The target is a bacterial NUDIX hydrolase, from a family of enzymes that cleave nucleoside diphosphate derivatives. Its site spans strands, loops and a short helical stretch, with hydrophobic side chains set among charged and polar ones.

Target sequence: MKFYRFFRRLRVYIFEGNLLKLKKEDGYELVEHPGACAIIIHFKDKNDENDEKICLVKQFRKAVKKFLWEIPAGKIDKEDTNLIETIKREAFEETGITIDEKNIKYLGYIYTTPAFSNEVIHIFYYFLESLDNISLKQIDFQEINEIKFFSINEIKKMILNHEITDTKTLSAFTFASINNLIKL

Starting binder, a 64-residue minibinder: DSMSLKTRLALAQLDLFQLIRKFKGEGDDETAARLVEELRAVTAEARAVDPNGSGSRMVRDLLR

Here is the predicted structure of the unmutated complex.
């Protein structure tokens, strides 16, 4: 028996960028991505049932050369050991909203483009009871063009009119609706 | 079907903050200055509607 046949060859990257790594494996062109967290921020005033909104951010996406309306999201750093801390930091940087861990729910994860990438996005839900603690000066407007709160009816219209096309955002609405957290 | 006045004022503060940034970035300082005065008025009204609420905290640094 030739022991050399049991040794697994190390996979090498064709391109290793700051974020993405490209490799060829068994004839497949594959992209490694570190993953991300995203959060659907659902404002609902406990004292007024008509005060219900979802927070979206507007971002320019270089790959498609368009501004997109999206739920807040951020990449997982290699040093991250806690997804909650990741999403709290990213939500604060993008919206100025301080996340209270007591109001977070984990909804699940998605593969965005599994035909060629292992990118996973973990989707959280946050119940925002008040607009009190939005720190406007802390928002990273280098990445975020605009922050806006939309009604559920506005979101339905935006989806039907192809004004929301981001896959993690549509997936979060799907998860939240199935879990009876919003009525879409 | 209608949002409360408290919520409308808070969202107006957010919108005014972003408009002020936009006009400052475009070099339209006259429009930005007028919008800052509108933000002061909206913030004062938010404090009157909810004296212990978020209206003053949200934009505090902008009005100093």

All structures and effects on binding come from computation and have not been tested experimentally.

Initially, the binder's N-terminal loop meets target D48, D51 and K53. Its first helix runs across target F43, L131, F149, I147, F141 and L136, and its third helix reaches target D132, I134, L136 and K137. Each round modifies the parent, meaning the best design so far, and is judged against it.

## Round 1: D1R, L14F and R57I

The combination of D1R, L14F and R57I is likely a major setback for predicted binding. In the parent, L14 packs against target F149, R57 grazes target D132 and N133, and D1 has no stable contact. The variant cannot be placed reliably on the target. A phenylalanine might crowd the space beside F149, but the replacements cannot be judged separately. The parent is retained.

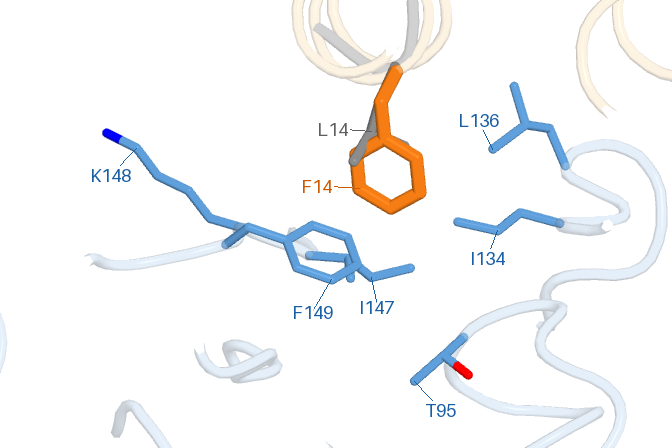
Binder L14F near target I134, L136, I147 and F149, with the old side chain in gray, the new one in orange and target residues in blue. In every panel, a dashed line is a polar contact in that particular model; the description keeps to bonds found in a majority of the models.

## Round 2: M3S, A10N and K22R

For the variant with M3S, A10N and K22R, binding to the target probably improves. In the N-terminal loop, S3 hydrogen-bonds to target K53, against which methionine only packed. In the first helix, N10 keeps alanine's contact with target L131, and R22 donates a hydrogen bond to the target's N145 backbone, whereas lysine had no steady partner. Target K53 also gains a salt bridge from binder D1 and packing from L11. The added polar pairing may explain the gain, though no single replacement can be credited. All three are carried forward.

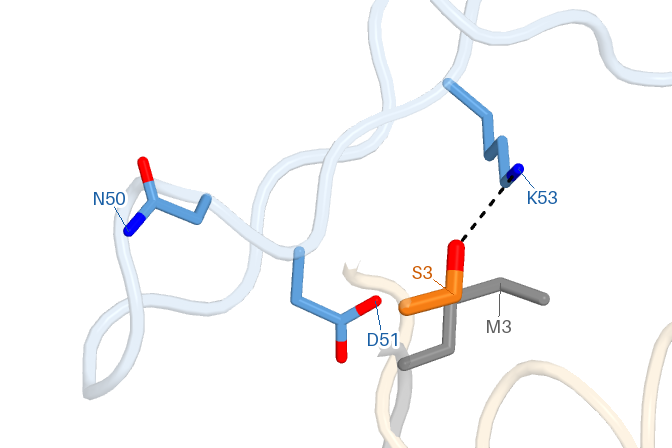
Binder M3S beside target N50, D51 and K53.

## Round 3: L11I

Here L11I sharply lowers predicted binding. Binder L11, in the first helix, rests against target K53, L131 and F149, and with isoleucine no dependable pose emerges. The two residues are similarly hydrophobic, but isoleucine branches closer to the backbone, suggesting that this spot is sensitive to shape. Leucine stays.

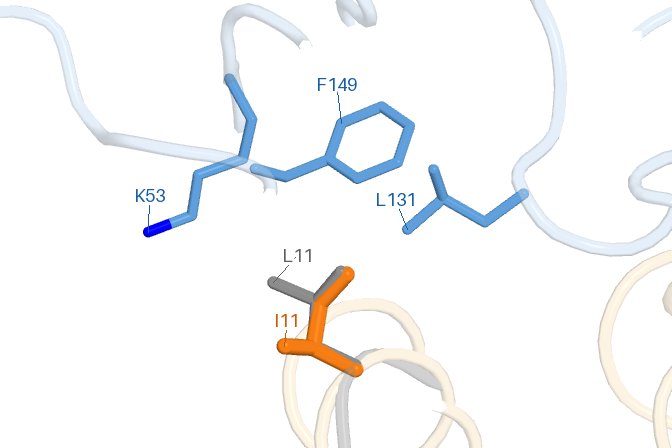
Binder L11I laid onto the parent's pose, near target K53, L131 and F149.

## Round 4: F17Y

As far as binding the target goes, F17Y is predicted to be beneficial. In the first helix, F17 packs against target L136 and F141. Tyrosine gives up F141 but keeps L136 and hydrogen-bonds to the target's K137 backbone. That bond, made possible by a hydroxyl at the ring's tip, appears to outweigh the loss of binder D61's salt bridge with K137. Y17 joins the parent.

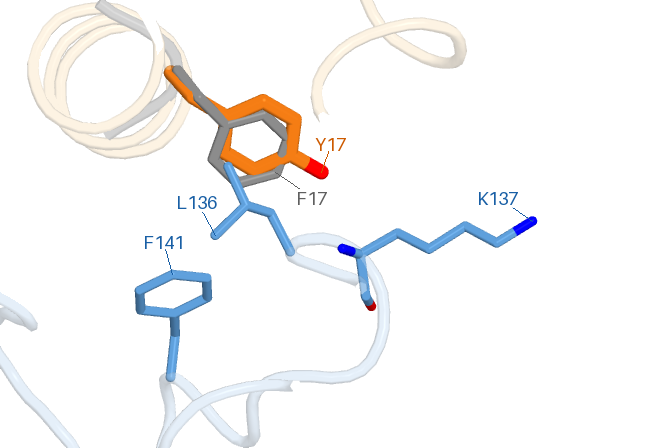
Binder F17Y beside target L136, K137 and F141.

## Round 5: L11F, R22F and G55M

Together, L11F, R22F and G55M are likely a severe setback in modeled binding. F11 keeps leucine's partners and adds target F43, while M55 in the third helix reaches target L136, where glycine only brushed D132. F22, however, loses arginine's hydrogen bond to the target's N145 backbone, and binder D1, S2 and S3 lose their contacts with target K53 and N50. The extra packing and a new bond from S3 to target N47 apparently fail to compensate. All three replacements are dropped.

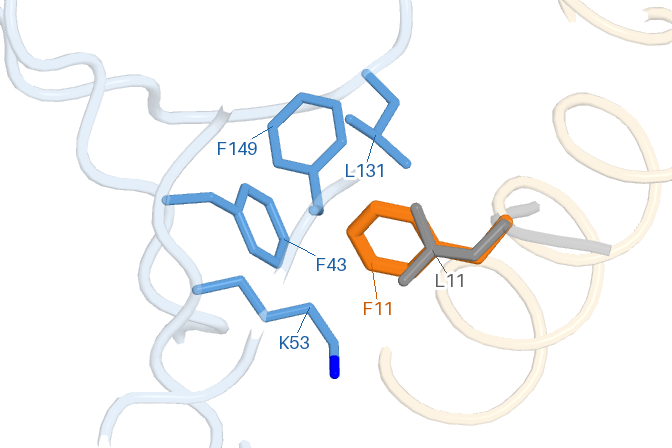
Binder L11F among target F43, K53, L131 and F149.

## Round 6: S4R

For the S4R variant, predicted binding deteriorates. Binder S4 hydrogen-bonds to target D51 through both its backbone and its side chain. Arginine forms a salt bridge with target D48 but merely packs against D51. Binder S3 and T7 find target D45, while the contacts of D1, S2 and S3 with K53 and N50 disappear. A positive charge looks suited to this acidic loop, yet serine's short-range bonds seem to seat the N-terminus better. S4 is kept.

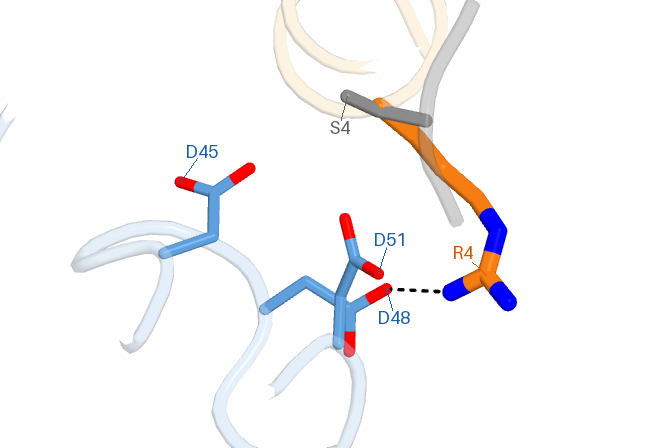
Binder S4R near target D45, D48 and D51.

## Round 7: M58Q

Here M58Q is expected to lower binding. In the third helix, M58 lies against target I134 and L136, whereas glutamine holds only L136. The binder also loses Y17's bond to the target's K137 backbone and S2's contact with N50. A polar amide is probably a poorer match than methionine for these aliphatic side chains, and the parent is unchanged.

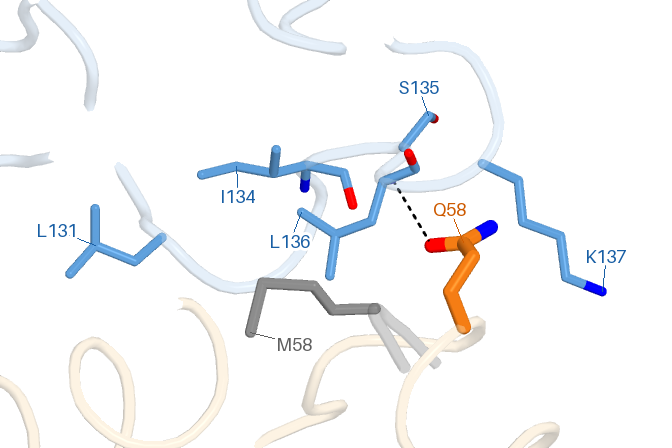
Binder M58Q near target L131, I134, L136 and K137.

## Round 8: S3Y

In terms of predicted binding, S3Y is detrimental. Serine's hydrogen bond to target K53 gives way to tyrosine packing against target D51. Binder T7 gains target F43 and D45, but D1's salt bridge with K53, S2's contact with N50 and S4's backbone bond to D51 are lost. The large ring seems to unsettle a loop that a small polar residue suits, so S3 remains.

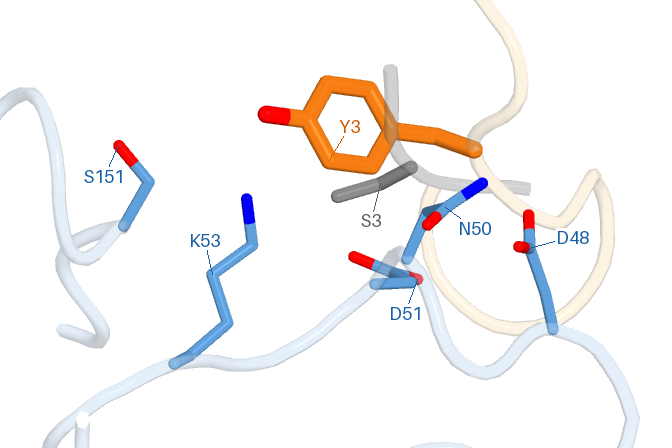
Binder S3Y near target N50, D51 and K53.

## Round 9: M58Q and D61E

Pairing M58Q with D61E is likely a large setback for computed binding. In the parent's third helix, M58 covers target I134 and L136, and D61 leans on target K137. The variant has no trustworthy pose. Since M58Q alone has a milder effect, lengthening the acidic side chain may add to the damage, although D61E is not examined by itself. Neither is adopted.

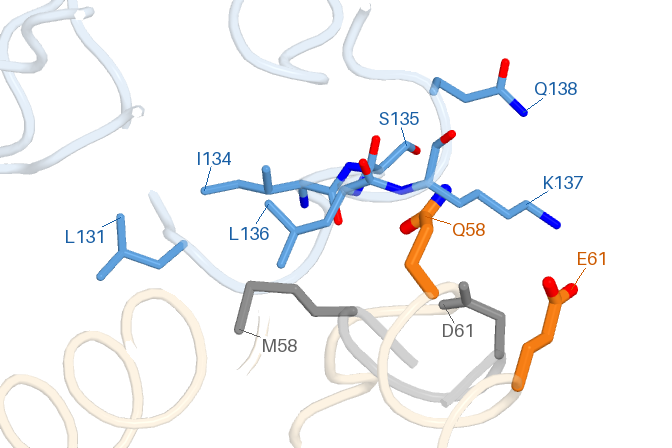
Binder M58Q and D61E laid onto the parent's pose, near target I134, L136 and K137.

## Round 10: D15Y and R34E

For the variant with D15Y and R34E, binding is predicted to improve. D15, in the first helix, has no lasting contact, whereas tyrosine packs against target K148 and hydrogen-bonds to the F149 backbone. Position 34, in the second helix, has no steady partner before or after. Binder N10 gains target D132, and L11 releases K53. Tyrosine's reach to the target strand is the more plausible cause, but it is not isolated from R34E. Both enter the parent.

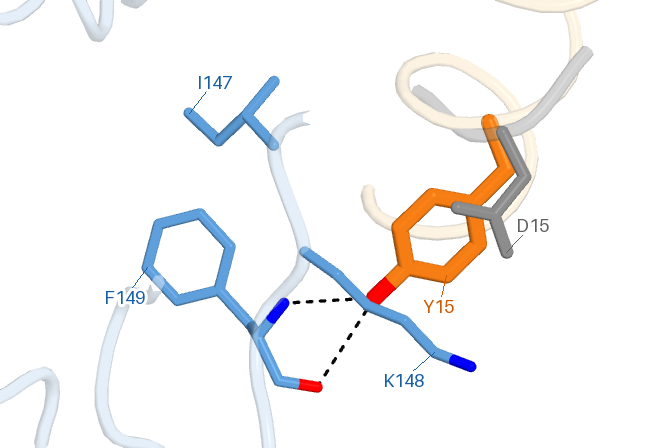
Binder D15Y beside target I147, K148 and F149.

## Round 11: M58Q

Here M58Q, applied to the updated parent, again lowers predicted binding. Methionine now packs against target D132, I134 and L136, and glutamine exchanges this for a hydrogen bond to the L136 backbone. Binder L62 gains target L136 and K137, but N10 loses D132 and D61 loses K137. Even with a bonding partner, the amide seems unable to make up for methionine's packing. M58 stays.

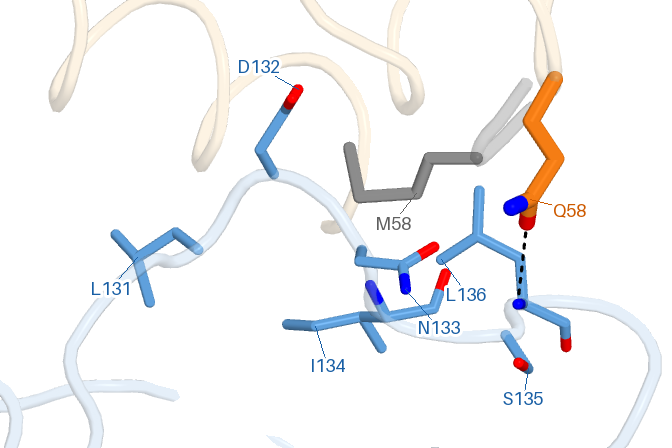
Binder M58Q near target D132, I134 and L136.

## Round 12: R22L

As far as modeled binding goes, R22L is strongly detrimental. In this parent, R22 only skims target N145 and E146, and leucine has no steady contact. The binder shifts, gaining contacts with target F43, D45 and D51 while losing those from its N-terminus to K53 and N50. Arginine's light touch does not explain so large an effect, though both hydrophobic replacements at this position suggest that a long, polar side chain helps set the pose. R22 is retained.

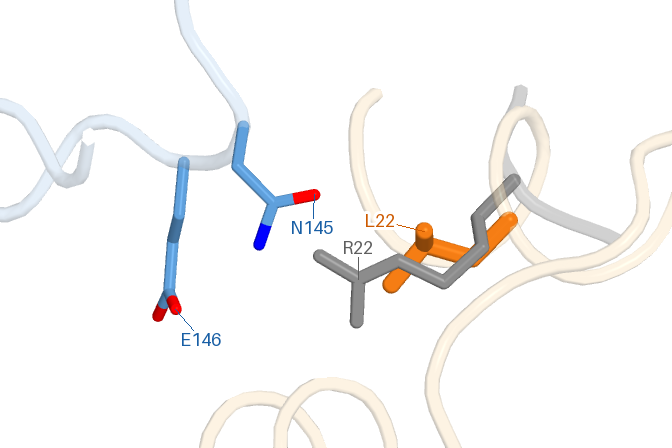
Binder R22L near target N145 and E146.

## Round 13: K6R and L11Y

Combining K6R and L11Y is likely a major setback for predicted binding. In the parent's first helix, K6 forms a salt bridge with target D132, and L11 packs against target L131 and F149. The variant yields no reliable complex. Arginine preserves the charge, so tyrosine is the stronger suspect, in keeping with the shape sensitivity inferred at position 11. K6R cannot be cleared, however, and both are discarded.

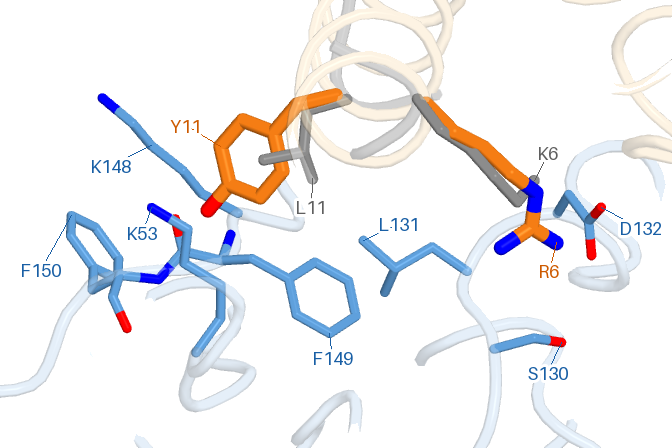
Binder L11Y and K6R laid onto the parent's pose, near target K53, L131, D132 and F149.

## Round 14: L14I

For the L14I variant, modeled binding improves. Leucine packs against target L136 and F149, while isoleucine keeps L136 and trades F149 for I147. Along the same helix, Y17 gains packing with target K137, Q18 moves its packing from I147 to E146, and R22 forms a salt bridge with E146. The different branching may let this end of the helix settle more favorably. I14 is carried forward.

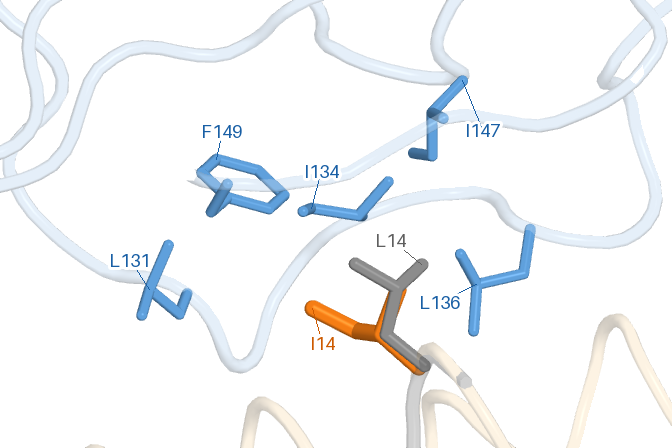
Binder L14I among target L131, L136, I147 and F149.

## Round 15: D61S

Here D61S greatly lowers predicted binding. Aspartate in the third helix packs against target K137, which serine scarcely reaches. Losing the negative charge beside this lysine may also matter, although the parent has no salt bridge there. Charge alone would not explain the variant containing D61E, so side-chain length may count too. D61 is kept.

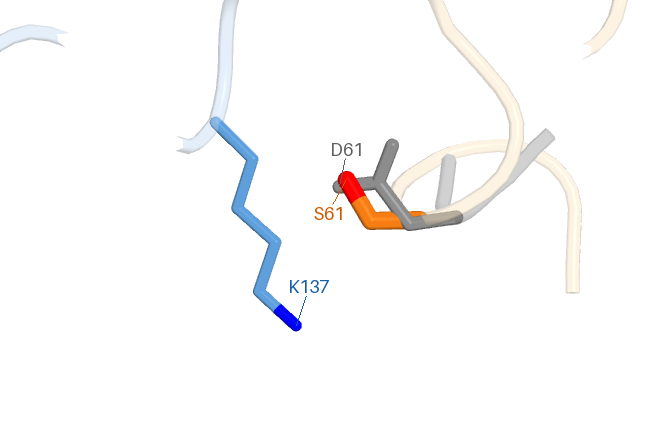
Binder D61S beside target K137.

## Final design

The best design is that of round 14, which carries M3S, A10N, L14I, D15Y, F17Y, K22R and R34E. It has a confidently modeled interface and is predicted to bind far better than the starting binder.

Final sequence: DSSSLKTRLNLAQIYLYQLIRRFKGEGDDETAAELVEELRAVTAEARAVDPNGSGSRMVRDLLR

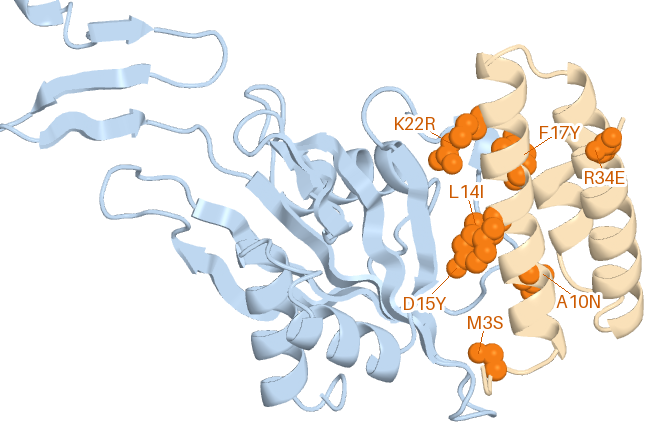
The final complex, with the target in pale blue, the binder in pale orange and side chains that differ from the start as orange spheres.

## What the target wants

The predictions favor a hydrophobic center with closely matched shapes: binder L11 against target L131 and F149, I14 against L136 and I147, and M58 against I134 and L136. Around it, they favor side chains that bond to the target's backbone, with Y15 reaching F149, Y17 and R21 reaching K137, Q18 reaching I147 and R22 reaching N145. At the N-terminus, small polar residues suit target D51 and K53, as binder S3, S4 and T7 illustrate. Complementary charges complete the edges, with binder D1 at K53, R22 at E146 and D61 beside K137.

The models argue against bulky residues at binder positions 3 and 4, isoleucine at 11, hydrophobic residues at 22, glutamine at 58 and serine at 61. Aromatic residues at 11 and 14 and glutamate at 61 are also suspect, though seen only in combinations. One possible liability remains unexplored: binder D50 lies close to the like charge of target D132.